The target is a cAMP-binding domain of CRP or of a regulatory subunit of cAMP-dependent protein kinases, from Dyadobacter.

Target sequence: MTEFFALLSNSGQVEQDSKLWEDLTKSTRLTYLNEHETILVADTHQEYIYFIVQGCIRSFFKRADGAETTCWFFGNGDMVFSESSLLYKQPSQLSMQATCPTKAYRISTQNFEQITGAYPEFRQVCLRLQANYHLRNFEHNQVLLRLPRASRFNMFLIQNPRIIGQAKEKDIANFLHMHPNSFSALKRDSMQR

Starting minibinder sequence: DDDDDQFEFILFFLIAISKVLLNEFVKKFLKNPVSKDKIKKVKKAFEDFIKEYREYAKKHKHSKEMFELVDDFEKQVNKVFKLLLKLN

Modelled complex:
Amino acid sequence: MTEFFALLSNSGQVEQDSKLWEDLTKSTRLTYLNEHETILVADTHQEYIYFIVQGCIRSFFKRADGAETTCWFFGNGDMVFSESSLLYKQPSQLSMQATCPTKAYRISTQNFEQITGAYPEFRQVCLRLQANYHLRNFEHNQVLLRLPRASRFNMFLIQNPRIIGQAKEKDIANFLHMHPNSFSALKRDSMQR
Amino acid sequence: DDDDDQFEFILFFLIAISKVLLNEFVKKFLKNPVSKDKIKKVKKAFEDFIKEYREYAKKHKHSKEMFELVDDFEKQVNKVFKLLLKLN
């Protein structure tokens, strides 16, 4: 159990005088993103890291033919980051945009790096959040490789119960590697059940 | 004001890491299942966190969206432990 988990054990009496929390809060701002607002353009560096309170942000890239491939949906309670930009200091391979009106906290990447550099306990928490994202991404790729379309659809809705109405159905279908017509049919069948 | 935002962001992070810890427990369970008594004890610990998060949110009059985030985490906890108790 990390030092940060020990703080969870006392959460009802949160220590707002903690130097870590003071520095983090001073550097963090509440923001509201419009539907389809772009927060990261591929081949640029991520300027802000977001923490979604309510809403949805997707990551995607454009293929050579100009069509988009949706790589992930970040939802409520997620940390939104680009691996190449944050971890490897390289331009992001992916673009990111809000798919619906989104309430989030944001911190500049520079301030985030200063705080994780100054506070090893917070760095470890952030590394755990990042590792959890990678595990979820790996598991999604296994679902795509191993399961038929109906199973992909059912597991996705169980894991993302709010996603219908928060993102374009064509982008969800693309994320699940199925034709929009197949997605629409599965959605219709699920509503009748 | 800014102090209310400070408390809301602290609660956000506490909930976020609690979700990670829940995921880690599930992964450990799938490799090495534990007794129903152990499962219920861990479930109780998460329920206690949720209770504390609600009291924190009430004390600082956090937004409707923060209460919804706590409620969503509670639903996730209930769903996960219902499944784990069934598998054992």

Every structure and outcome here is a computed prediction, and nothing has been measured.

Q: What does D5->W do to the starting binder?

A: The modelled interface is essentially unchanged. The aspartate, early in the binder's first helix, only grazes target Y105. Tryptophan rests against target T25, T28 and Y105 and adds a backbone hydrogen bond with Y105, yet the extra contact brings no clear benefit. The starting design remains the current lead.

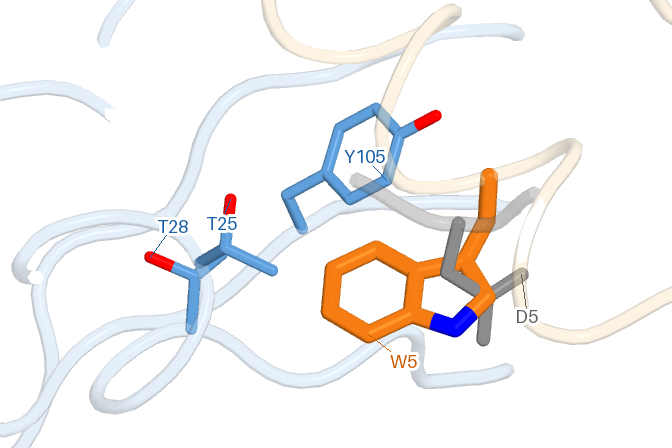
Binder D5->W beside target T25, T28 and Y105, with the old side chain in gray, the new one in orange and the target's residues in blue. Each close-up shows one of several predicted models, with close polar atoms joined by dashes; the text counts only contacts that most of the models share.

Q: How does the binder fare with D5->K and F49->R together?

A: The modelled interface improves. Lysine only brushes target L30 and Y105, while arginine, in the second helix, keeps the phenylalanine's contact with target L8 but loses F5. Nearby, binder L21 gains target L7 and L8, and other contacts shift. Both changes make the acidic binder more positive, which might help, but neither can be credited alone. Both enter the current lead.

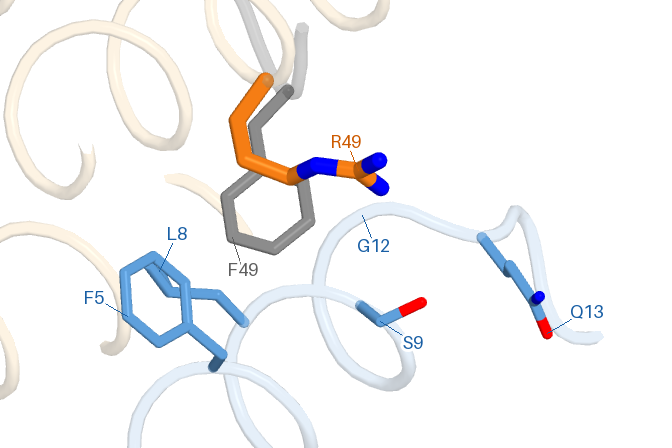
Binder F49->R near target F5, L8 and S9.

Q: What follows from L14->F and A16->Y in the first helix?

A: The modelled interface deteriorates sharply. Position 14 trades target S11 for E15 and W21, and the tyrosine adds target M79 to the alanine's contact with L129. Further along, binder N23 loses its hydrogen bond to target N132. The larger rings may push the helix out of place, though their effects cannot be separated. Neither is kept.

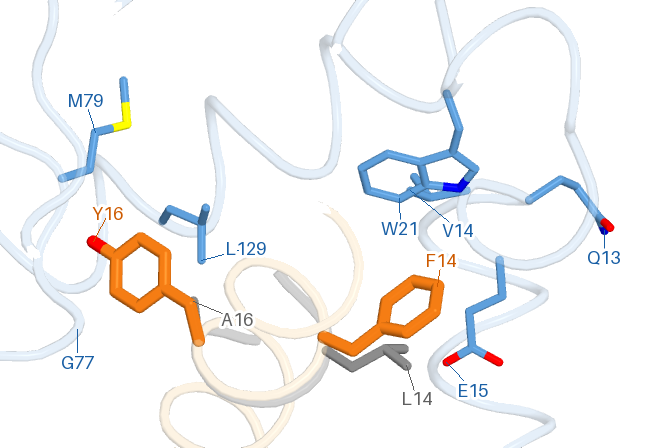
Binder L14->F and A16->Y among target E15, W21, M79 and L129.

Q: What happens with F9->D?

A: This variant makes the modelled interface deteriorate severely. The phenylalanine lies against target T25, T28 and Y105, whereas with aspartate the binder cannot be placed reliably at all. A short, charged group probably suits this sheltered spot poorly, since it must shed water and offers little nonpolar surface. The current lead stands.

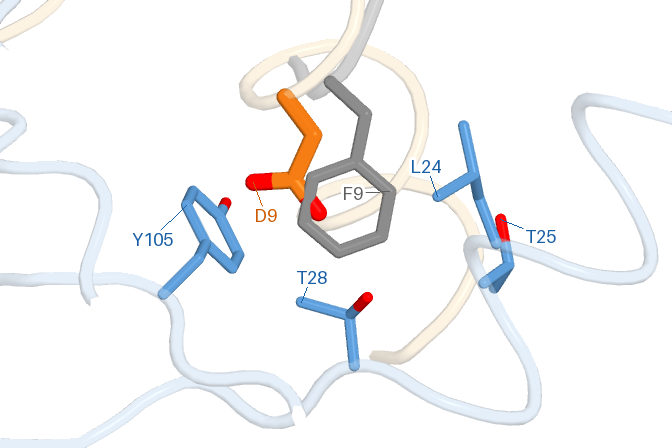
Binder F9->D, laid onto the earlier design's pose, near target L24, T25, T28 and Y105.

Q: And F9->N, paired with E52->T?

A: Again the modelled interface deteriorates greatly. Asparagine hydrogen-bonds to target T25 and T28 and still touches Y105, while binder position 52 has no lasting target contact before or after. Polar bonds seem a poor substitute for nonpolar bulk at position 9, although the second change may contribute. Both are dropped.

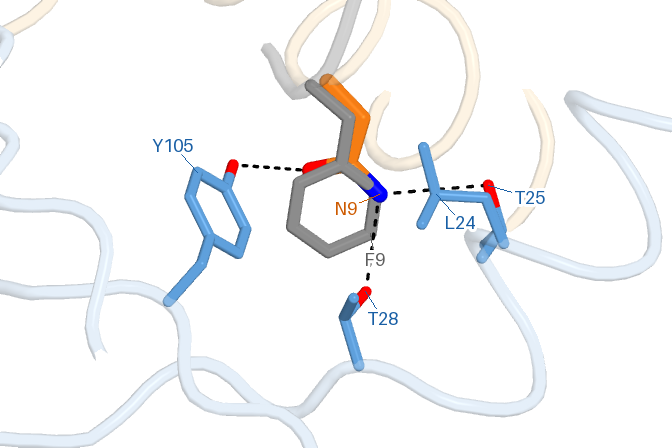
Binder F9->N with target L24, T25, T28 and Y105.

Q: What comes of F9->L?

A: With this change the modelled interface improves. Leucine keeps target T28 and Y105 while giving up T25, and binder F13 now reaches target L24. A smaller side chain that is still hydrophobic may let the helix settle more comfortably. The current lead takes on L9.

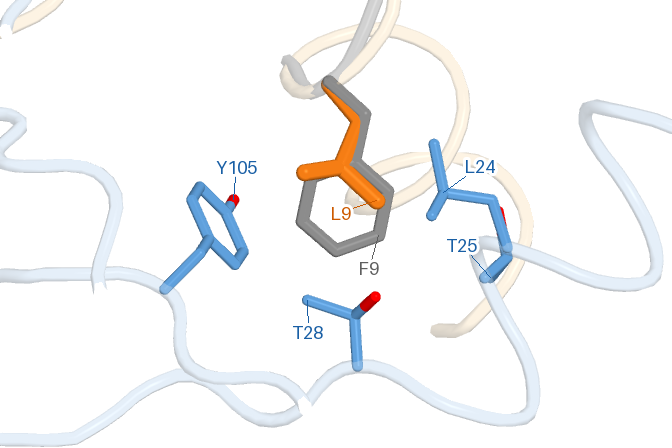
Binder F9->L next to target L24, T25, T28 and Y105.

Q: How does F12->Y turn out?

A: The modelled interface holds level. Tyrosine retains the phenylalanine's contacts with target F51, I52 and G77, adds V53 and hydrogen-bonds to the I52 backbone. That bond may merely repay the cost of taking the hydroxyl out of water. The current lead keeps F12.

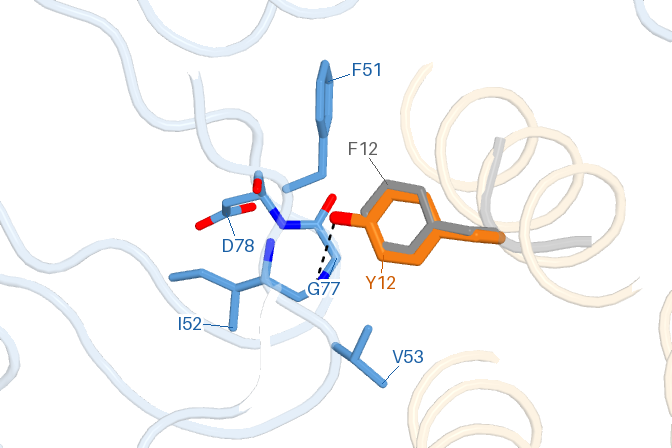
Binder F12->Y against target F51, I52, V53 and G77.

Q: What is the effect of Q6->R?

A: The variant improves the modelled interface. Like glutamine, arginine lies along target W21 and T25, but it also forms a salt bridge with target D17. Its length and positive tip probably let it serve both the ring and the acid. Binder L9 also gains target L24. R6 joins the current lead.

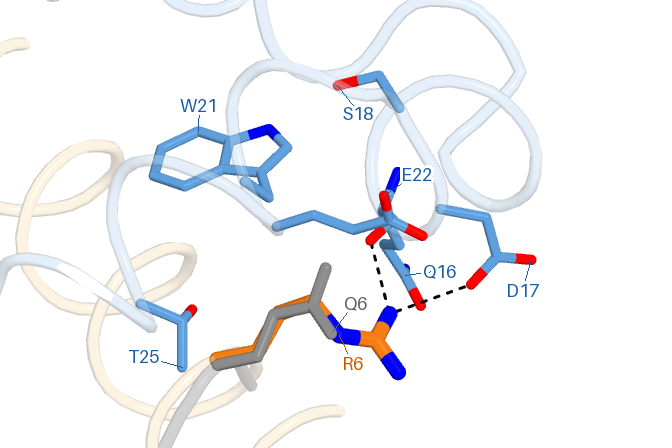
Binder Q6->R near target D17, W21 and T25.

Q: Where do I10->F and V42->A take the binder?

A: They leave the modelled interface about where it was. Phenylalanine keeps the isoleucine's contact with target W21 and extends to G12 and Q16, while binder position 42 stays without a consistent partner. Binder L9 loses target L24 and binder I17 loses target F5, so gains and losses may cancel. Neither change is carried forward.

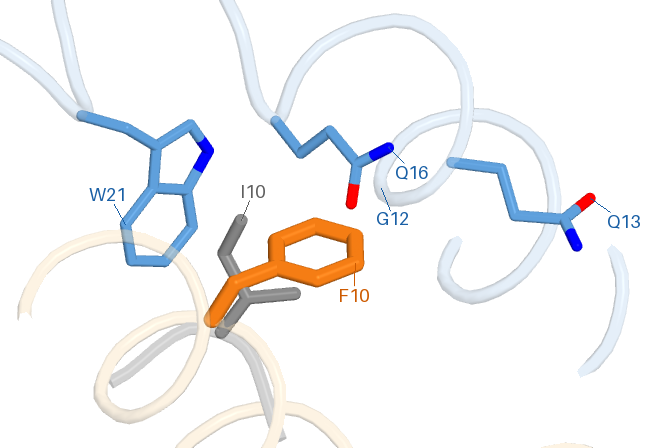
Binder I10->F beside target G12, Q16 and W21.

Q: What about K79->F, in the third helix?

A: It makes no appreciable difference to the modelled interface. The lysine has no persistent target contact, and phenylalanine finds target I158. A hydrophobic touch this far from the main site appears to add little. K79 stays.

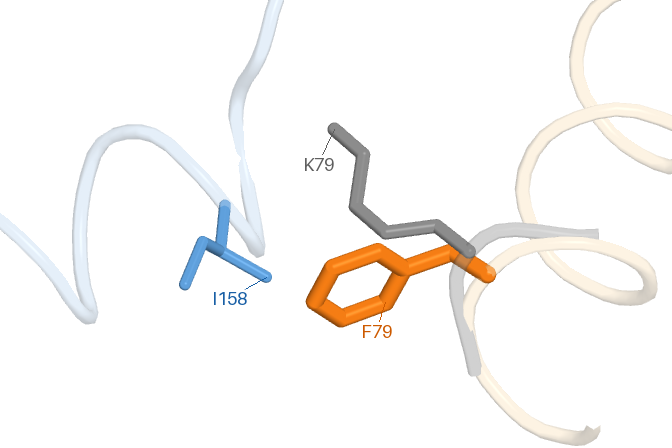
Binder K79->F with target I158.

Q: What results from combining F13->E and K79->V?

A: The modelled interface deteriorates drastically. Binder F13 sits in a hydrophobic pocket formed by target W21, F51, F122 and L129, and the variant has no dependable bound position. Putting a charge in that pocket is the likelier cause, since K79 has already been replaced without harm, but neither change is tested alone. The current lead is retained.

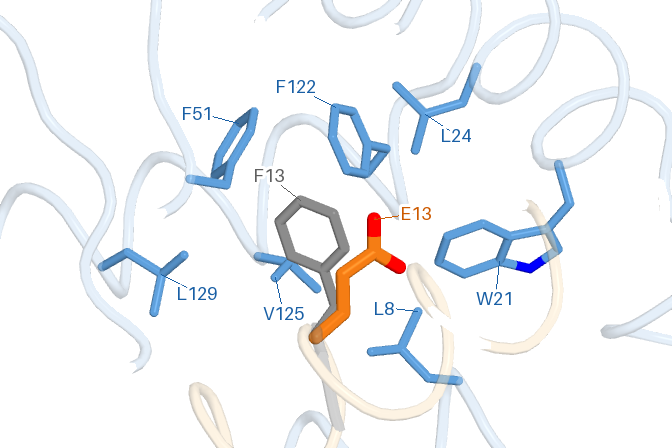
Binder F13->E, laid onto the earlier design's pose, among target W21, F51, F122 and L129.

Q: How does the interface respond to E24->M?

A: The modelled interface stays much the same. The glutamate's salt bridge with target R128 disappears, and methionine finds no regular partner. The bridge therefore seems dispensable, perhaps because water competes for both charges. The current lead keeps E24.

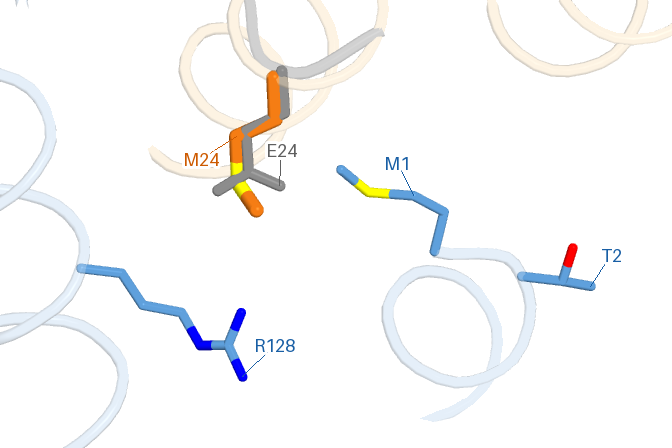
Binder E24->M near target M1, T2 and R128.

Q: What do L9->I and L14->I do?

A: Together they cause the modelled interface to deteriorate. Position 9 exchanges target T28 for W21 while keeping L24, T25 and Y105, and position 14 keeps target L8 but loses F5. Isoleucine branches closer to the backbone than leucine, which may fit less well at either site or both. The leucines remain.

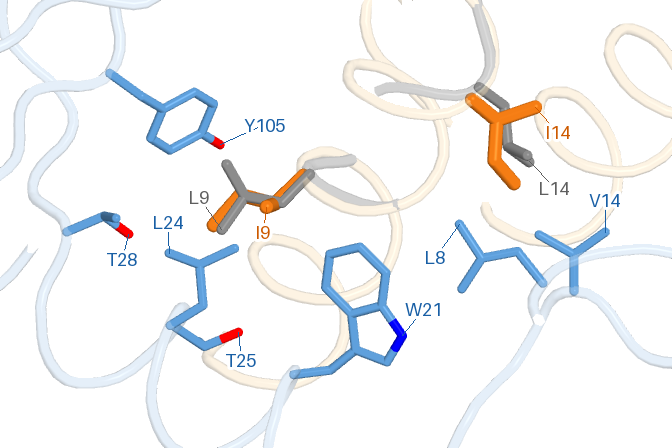
Binder L9->I and L14->I with target L8, W21, L24, T28 and Y105.

Q: What is the outcome of K19->R?

A: The modelled interface neither improves nor deteriorates noticeably. Arginine preserves the lysine's hydrogen bond to the target N76 backbone, adds one to G77 and forms a salt bridge with D78. It also comes close to positively charged target R136, and repulsion may offset the gains. K19 is kept.

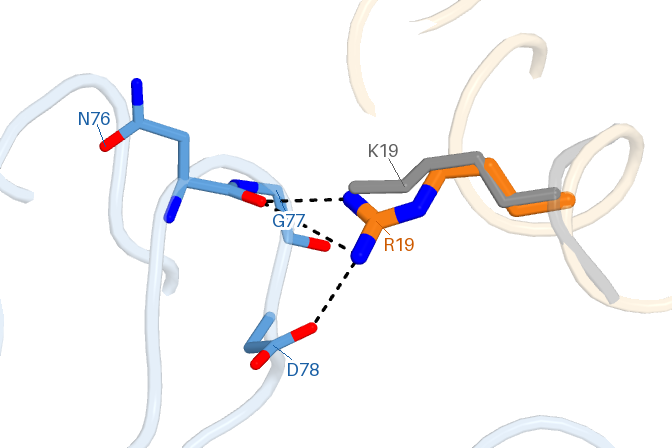
Binder K19->R by target N76, G77 and D78.

Q: How do E24->S and Y53->W play out?

A: In this variant the modelled interface deteriorates. Serine gives up the salt bridge with target R128, and tryptophan, in the second helix, loses the tyrosine's faint touch on target F5. Binder I17 loses target F5 too. Since methionine gives up the same bridge harmlessly, looser packing around F5 or serine's weak helix preference may matter more, but the cause is unresolved. Neither change is adopted.

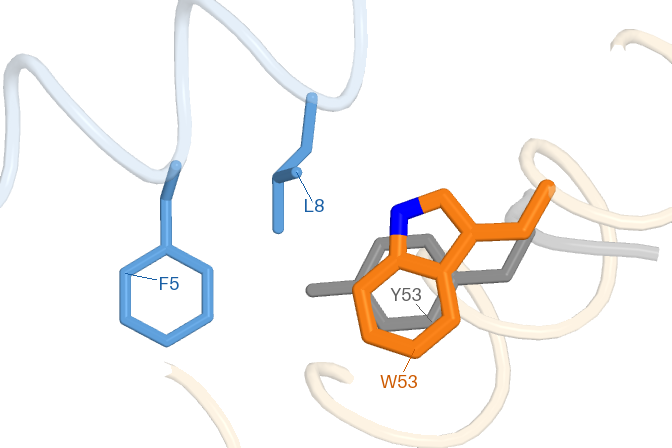
Binder Y53->W near target F5 and L8.

Q: Which design is best overall?

A: It is the one carrying D5->K, Q6->R, F9->L and F49->R. Its modelled interface improves greatly on the start and is predicted with confidence.

Final sequence: DDDDKRFELILFFLIAISKVLLNEFVKKFLKNPVSKDKIKKVKKAFEDRIKEYREYAKKHKHSKEMFELVDDFEKQVNKVFKLLLKLN

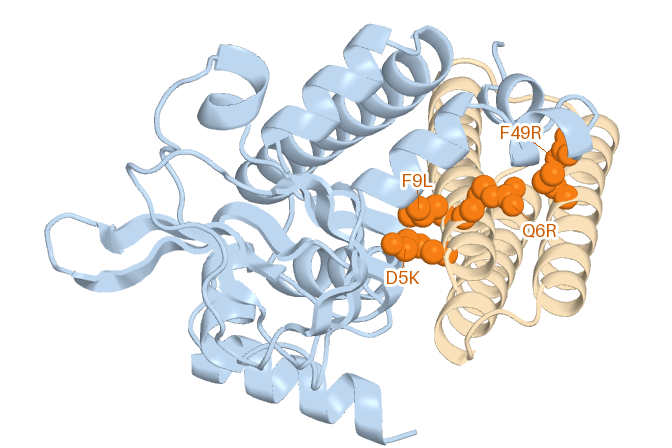
The whole final complex, with the target in pale blue, the binder in pale orange and the side chains that differ from the start as orange spheres.

Q: What does this target want from a binder?

A: The predictions favor a hydrophobic face along the binder's first helix. F13 fills the pocket of target W21, F51, F122 and L129, and an aromatic ring at position 12 covers target F51 and I52. Position 9 does best with leucine, against target L24, T25, T28 and Y105. Binder I10 meets target W21, while L14, I17 and L21 gather around target F5.

At the edges, the predictions favor arginine at position 6, within reach of target D17, and K5 and R49 as a pair. The third helix adds salt bridges from E65 to target K103 and from D72 to target R162, though their value is untested.

The models argue against polar or charged side chains at position 9 and, probably, a charge at 13. They also disfavor the tested pairs of larger rings at 14 and 16, isoleucines at 9 and 14, and S24 with W53. Extra contacts alone, as with W5, Y12, R19 or F79, bring no clear predicted gain.